The target is a metal-binding protein from Pseudomonadota.

Target sequence: MRRPLLALALGLGLAGVAAAESATLTVHKDPNCGCCGAWVEHMTAAGFRVEVRNTHDLVSVKQAHGVPRGLASCHTAVIEGHVIEGHVPAEDVRRFLAEARSGEGLAVPGMPVGSPGMEVPGHGTDDYQVVRFRAGESGGEVYSRHP

Starting minibinder: SEDEEIERMEKELRKMIRILIYRLKRVEENGKGEEAEEEKRQLMRMIQSFILELFILVEYNDENKEEEERRR

Predicted structure:
């Protein structure tokens, strides 16, 4: 009974001590944007690891990430090098990340009522689209339709 | 066109701000208790968020138009 150790904990595990947690979703928002904060909560509840970077200069953030003018929203997030612009549903983000190519992102332009973080009691959900885009190019294509 | 989409978004944002401000006023005049207080907080949060988006949209559009003109 003096053999305390089963080395099968796998010397392999030593290199894996920093086993990957899910990738971090970095959210740039105005500190006073309550609906942006509600979207952060939506993403956290869906299992994303979220880090918030409050800023008063979202214009510079959007420029740096090549967000198309016609797709801009109240917050800009980045995960695995992909831009997630605005109130994109977590399920669309998850599906997109499984297939995304370098330089692609998703956007919900503006702030459609009823999108995640934009719920208004007594209002339905506006029709809105999630748009897939390439950073630095104008426009994009419909990725999903909501409701 | 991209300019037409931006104009449409601006118009919609301004409309929503006005609608939410009127709704907030009605809740302040008619509502009482915890439910009314929560609705007021929600409406104020949304109004502020829409105003911030409108400001960002206008500034971002202005910056990009100036940059495009310089590249010609």
């Amino acid at each position: 009974m003096r053999r305390p150790l089963l080395a099968l904990a796998l010397g392999l595990g030593l290199a894996g001590v920093a086993a990957a947690e899910s990738a971090t979703l970095t959210v740039h928002k105005d500190p006073n944007c309550g609906c942006c904060g509600a979207w952060v909560e939506h993403m956290t509840a869906a299992g994303f690891r979220v880090e918030v970077r409050n800023t008063h200069d979202l214009v510079s953030v959007k420029q740096a990430h090549g967000v198309p003018r016609g797709l801009a929203s109240c917050h800009t997030a980045v995960i695995e090098g992909h831009v997630i612009e605005g109130h994109v549903p977590a399920e669309d983000v998850r599906r997109f990340l499984a297939e995304a190519r370098s330089g692609e992102g998703l956007a919900v332009p503006g702030m459609p009522v009823g999108s995640p973080g934009m719920e208004v009691p007594g209002h339905g959900t506006d029709d809105y689209q999630v748009v897939r885009f390439r950073a630095g190019e104008s426009g994009g294509e419909v990725y999903s339709r909501h409701p | 066109s991209e300019d037409e989409e931006i104009e449409r978004m601006e118009k919609e944002l301004r409309k929503m701000i006005r609608i939410l401000i009127y709704r907030l006023k009605r809740v302040e005049e008619n509502g009482k208790g915890e439910e009314a207080e929560e609705e007021k907080r929600q409406l104020m949060r949304m109004i502020q968020s829409f105003i911030l988006e409108l400001f960002i949209l206008v500034e971002y559009n202005d910056e990009n138009k100036e940059e495009e003109e310089r590249r010609r």

Every complex described here is a computed model, and every binding outcome is a prediction drawn from those models rather than a measurement.

Which way does binding move with R23H? In the binder's first helix, R23 hydrogen-bonds to the target's H123 and the backbone of its P121. Predicted binding deteriorates sharply. The candidate cannot be placed reliably on the target, so its contacts are unknown, but histidine may be too short to reach that loop. The starting design remains the incumbent, the best design so far.

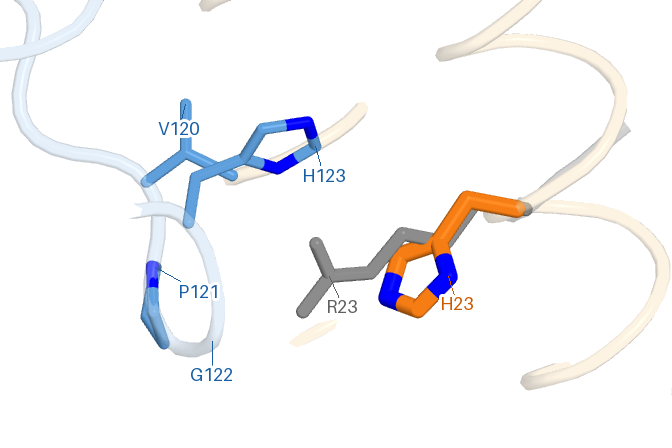
R23H laid onto the starting pose near target V120, P121, G122 and H123, with the old side chain gray, the new one orange and target residues blue. Only one of the repeated predictions is pictured each time, with dashes for its possible hydrogen bonds; a bond that most other predictions lack is treated as absent in the text.

After S49D, does the binder hold on more or less avidly? Its S49, in the second helix, hydrogen-bonds to the backbone of target G34 and C35. More avidly, the prediction says. Aspartate keeps both bonds and adds packing against target G34. Its negative charge plausibly suits the backbone NH groups at the start of a target helix. S49D is carried forward.

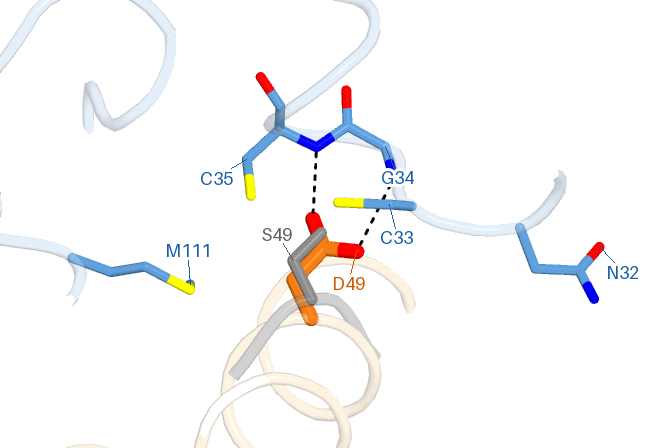
S49D beside target N32, C33, G34, C35 and M111.

Would swapping the incumbent for E2Q+E12R+N64E improve our hit? Binder E2 forms a salt bridge with target R69, binder N64 rests against the same arginine, and binder E12 has no lasting partner. Yes, it is a predicted improvement. Q2 hydrogen-bonds to the backbone of target R69 and G70, E64 bonds to target Q63, and R12 grazes target D126. The added hydrogen bonds may outweigh the lost salt bridge, though no single substitution can take the credit. All three are kept.

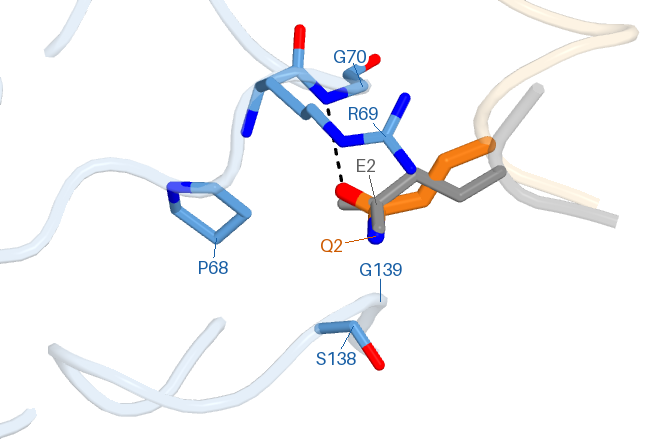
E2Q near target P68, R69, G70 and S138.

True or false: Q2M+E5D+I6V costs some binding? Binder Q2 and I6 both contact target R69 and G70, while binder E5 only brushes that glycine. False; predicted binding is retained. M2 loses the backbone hydrogen bonds and V6 makes only faint contact, but D5 settles against target G70, perhaps compensating. With no gain, the incumbent stays.

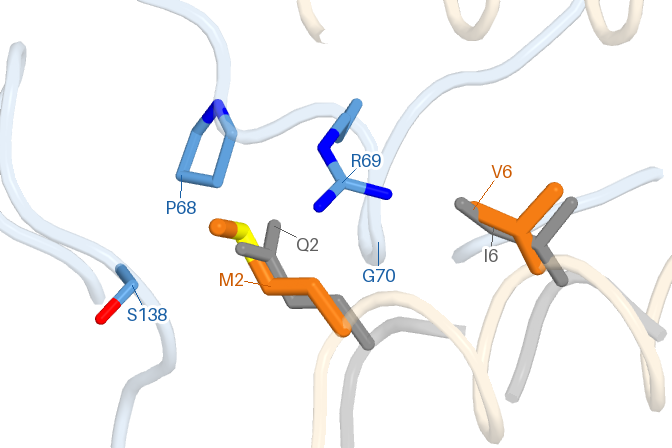
Q2M+I6V beside target P68, R69, G70 and S138.

Is it correct that K11R, at a binder position with no stable target contact, outperforms the incumbent? No, the two are on par in predicted binding. Arginine finds no partner either and preserves the charge, which probably explains the tie. The lysine stays.

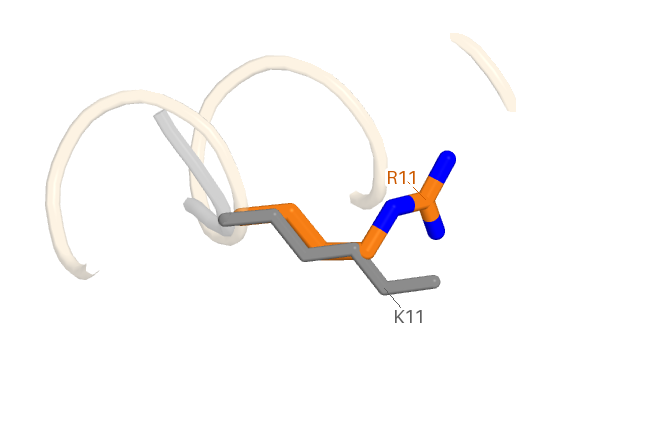
K11R, with no target residue close enough to draw.

In which direction does N61D shift binding, given that binder N61 hydrogen-bonds to target R69? Neither, according to the prediction. Aspartate makes a salt bridge with that arginine, but the binder's positive K65 now lies close to it too. Attraction and repulsion may cancel, and the substitution is set aside.

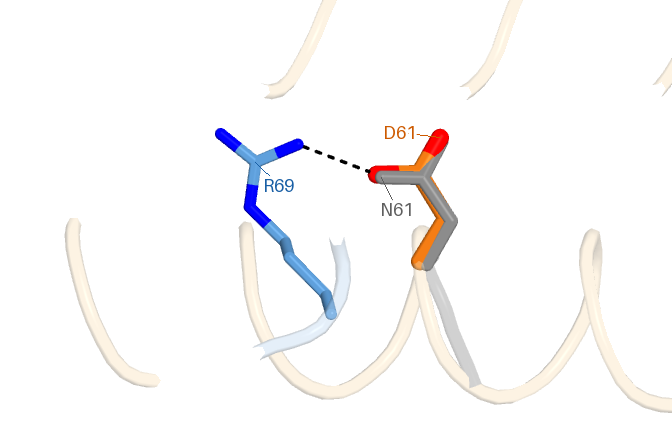
N61D next to target R69.

Does M46R make binding more or less avid? Binder M46 lies against target V120 and P121. Less avid, the models suggest. Arginine hydrogen-bonds to the backbone of target G117 and E119, while the distant binder Q2 loses its hold on target G70 and S138. The local contacts do not readily explain the decline, and methionine stays.

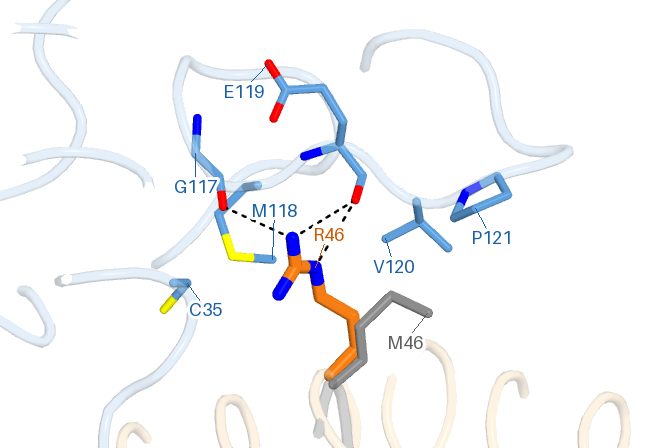
M46R among target C35, G117, M118, E119, V120 and P121.

Would E63K, reversing the charge of a binder residue that leans on target V59, give us a better hit? No, it is predicted to be a lateral move and is not adopted. Lysine touches the same valine, suggesting that this contact uses the side chain's carbon stem more than its charged tip.

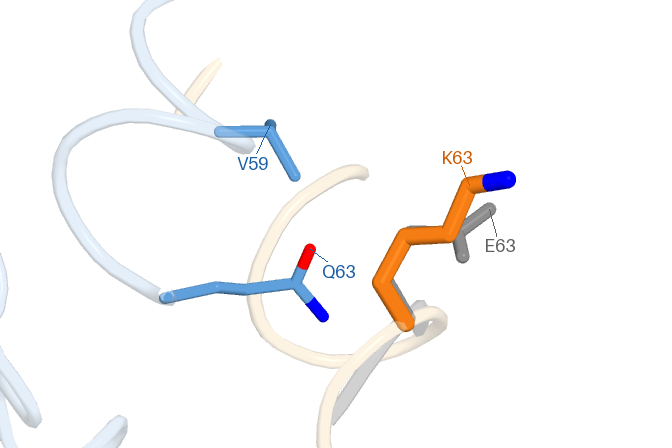
E63K beside target V59 and Q63.

Is it true that D49V would cost binding? Binder D49 holds the backbone of target G34 and C35 through hydrogen bonds. True, and the predicted loss is large. Valine nestles against target C33, C35 and M111, but its side chain cannot hydrogen-bond. This spot appears to need an acceptor, which serine supplies and aspartate supplies better. Aspartate stays.

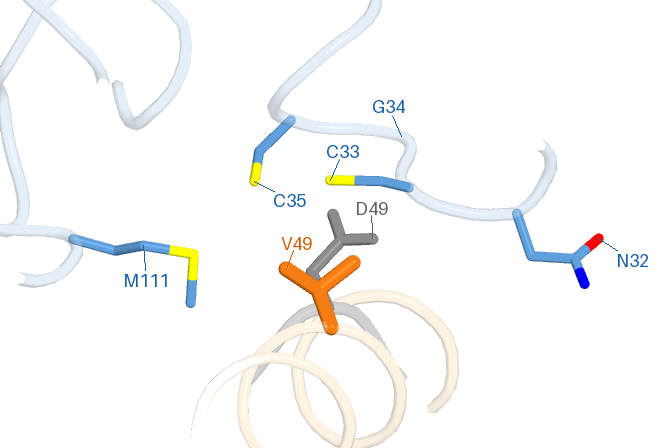
D49V with target N32, C33, G34, C35 and M111.

Can we say that M9E+F50L+E68I outperforms the incumbent? Binder M9 touches target P109, binder F50 sits against target M111 and M118, and binder E68 pairs with target R69. No, it is predicted to underperform badly and is dropped. E9 makes only glancing contacts, L50 no longer reaches target M118, and I68 cannot form the salt bridge. Lost packing, lost charge pairing or both could be responsible.

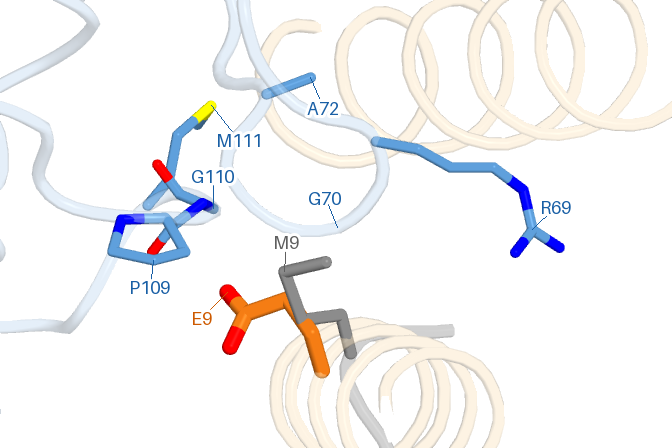
M9E near target G70, P109, G110 and M111.

Which way does binding go with M9L alone, where the binder's methionine meets target P109? The prediction shows no change in either direction. Leucine preserves the proline contact, so another sizable hydrophobic side chain seems able to do the job. The incumbent holds.

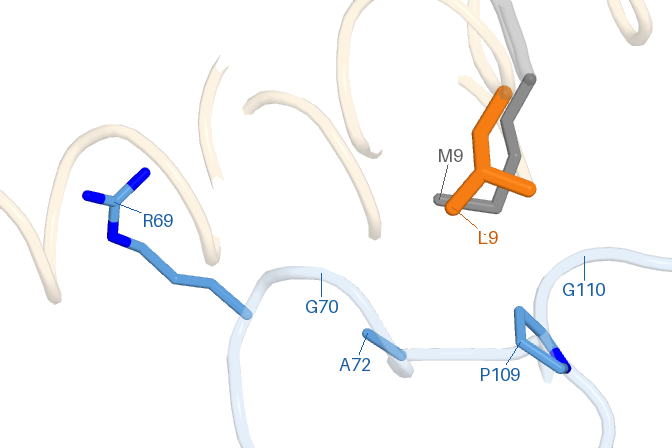
M9L near target R69, G70, A72, P109 and G110.

Is the binder more or less avid after Y60G? Its Y60 spreads across target V59, K62, Q63, V67, R69 and A72, hydrogen-bonding to the backbone at K62 and V67. Far less avid, by prediction. Glycine only skims target V59 and R69. Removing the side chain probably leaves this patch uncovered, and glycine may also loosen the binder's helix. Tyrosine is retained.

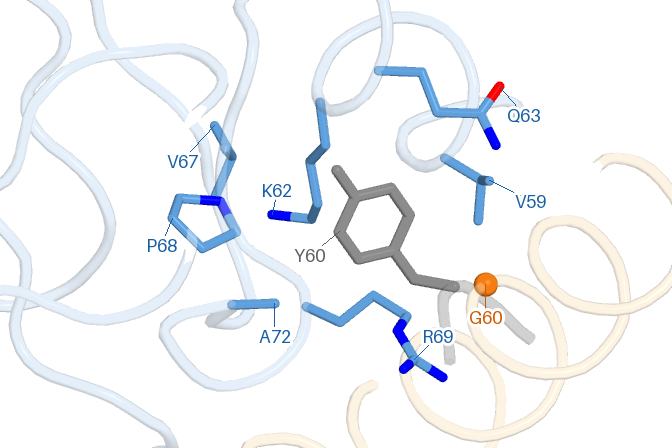
Y60G amid target V59, K62, Q63, V67, R69 and A72.

Would trading the incumbent for L52A+L57A+E63S be an upgrade? Binder L52 rests on target D30 and C33, binder L57 brushes target R69 and A72, and binder E63 touches target V59. No, it is a major predicted setback, so the incumbent stands. Neither alanine keeps a stable contact, although S63 hydrogen-bonds to target Q63. Lost leucine packing is a plausible cause, but the three effects cannot be separated.

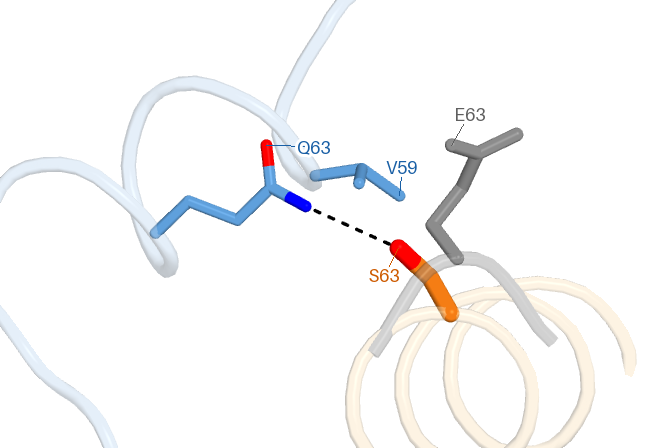
E63S beside target V59 and Q63.

True or false: E53F sacrifices some binding? Binder E53 lies against target S73, C74 and M111, with a hydrogen bond to the C74 backbone. False; the candidate gains predicted binding. Phenylalanine gives up that bond but keeps all three neighbors and adds target A72 and G110. A broad, nonpolar ring probably suits this partly hydrophobic surface better than a charge that is costly to shield from water. E53F joins the incumbent.

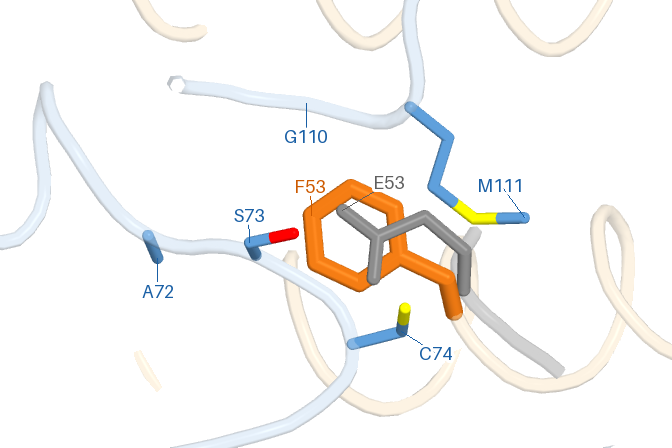
E53F among target A72, S73, C74, G110 and M111.

Is it fair to say that E5A, shortening a binder side chain that touches target G70, beats the new incumbent? No, computed binding is on par. Alanine still reaches the glycine, so the carboxylate appears to add little. The substitution is not kept.

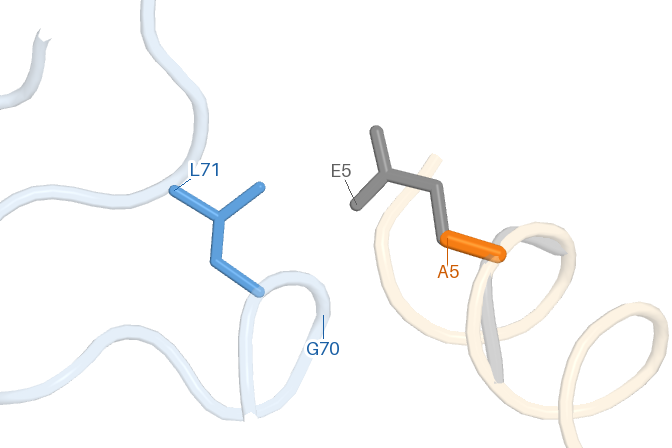
E5A next to target G70 and L71.

Does binding rise or fall with Y22R+Y60L+E63R? Binder Y22 has no regular partner, Y60 covers its broad patch from target V59 to A72, and binder E63 touches that same valine. Predicted binding stays level, leaving the incumbent in place. R22 remains unengaged, and L60 keeps only target V59 and R69. However, R63 forms a salt bridge with target D57 and a hydrogen bond with target S60, while binder E64 pairs with target R69. These gains may offset the smaller footprint, or leucine may simply provide enough bulk.

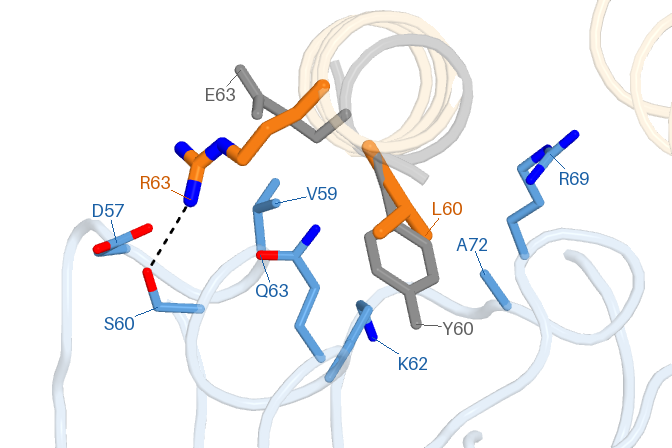
Y60L+E63R near target D57, V59, S60, Q63 and R69.

After M9A, is the grip more or less avid? Binder M9 now contacts target G70, P109 and G110. Less avid, the prediction indicates. Alanine holds none of these contacts, and binder E5 also slips off target G70. Since leucine is tolerated in the earlier candidate, the likely requirement is hydrophobic reach. Methionine stays.

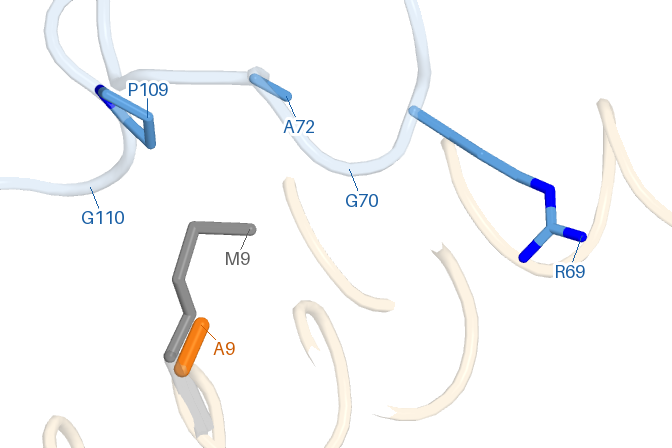
M9A near target R69, G70, A72, P109 and G110.

Would switching to I6V+M46R+Y60L improve the hit? Binder I6 touches target R69 and G70, binder M46 touches target V120, and binder Y60 supplies wide packing and two backbone hydrogen bonds. No, the models call it a sideways step, and it is not taken. V6 loses target G70, and L60 keeps part of the packing but neither bond. R46 bonds to the backbone of target G117 and E119 and adds contact with target C35 and M118. Gains and losses may balance, or each may be small.

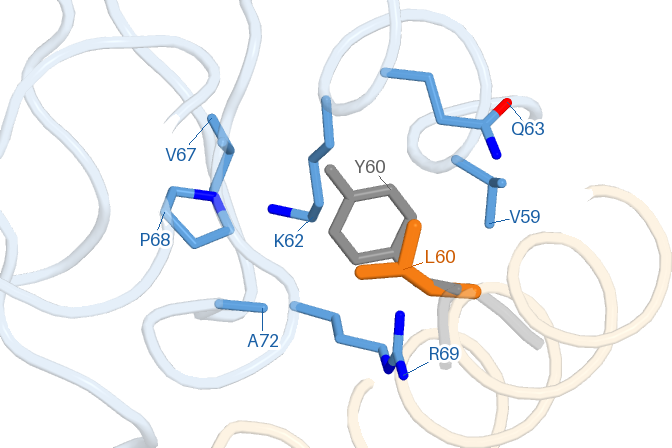
Y60L amid target V59, K62, Q63, V67, R69 and A72.

Is it true that M46R alone costs this incumbent binding, when the binder's methionine touches only target V120? False; binding is expected to hold, though without a gain that would earn the substitution a place. Arginine again bonds to the backbone of target G117 and E119, and it lies against target M118 and V120. The same substitution lowers predicted binding before E53F is present, so its effect seems to depend on the surrounding design.

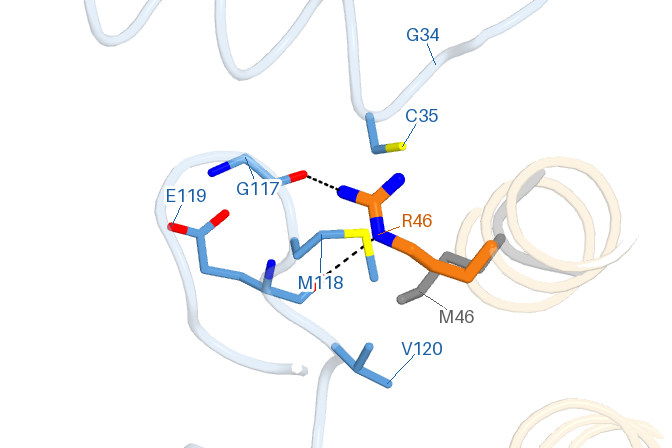
M46R among target C35, G117, M118, E119 and V120.

The best design overall carries E2Q+E12R+S49D+E53F+N64E. It is predicted to bind far better than the starting design, and its interface is modeled with confidence.

Final sequence: SQDEEIERMEKRLRKMIRILIYRLKRVEENGKGEEAEEEKRQLMRMIQDFILFLFILVEYNDEEKEEEERRR

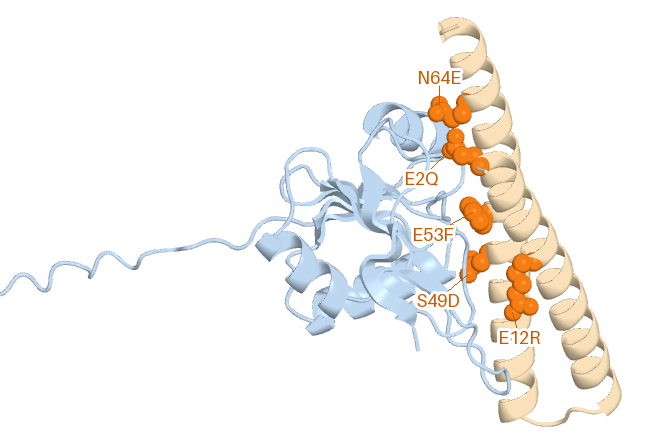
The whole final complex, with the target pale blue, the binder pale orange and side chains that differ from the start as orange spheres.

So what does this target want? The predictions most clearly favor two features on the binder's second helix. Position 49 needs a hydrogen-bond acceptor for the backbone of target G34 and C35, with aspartate the best of those tried. Position 53 does better with phenylalanine than glutamate against target A72, S73, C74, G110 and M111. Farther along, binder position 60 favors bulk: tyrosine covers the most ground, and leucine is tolerated, though it is tested only alongside other substitutions.

On the first helix, the predictions favor methionine or leucine at position 9, against target P109, and arginine at 23, reaching the target's P121 loop. Binder Q2, R12 and E64 help as a group, and in the final model they engage the target's R69 and G70 backbone, D126 and Q63, respectively. Binder F50, L52, L57 and E68 are prudent to keep, although the evidence comes only from combined substitutions.

The predictions argue against histidine at binder position 23, valine at 49, glycine at 60 and alanine at 9. They also caution against equating extra polar contacts with progress, since neither a new salt bridge at binder position 61 nor new hydrogen bonds at 46 improve predicted binding.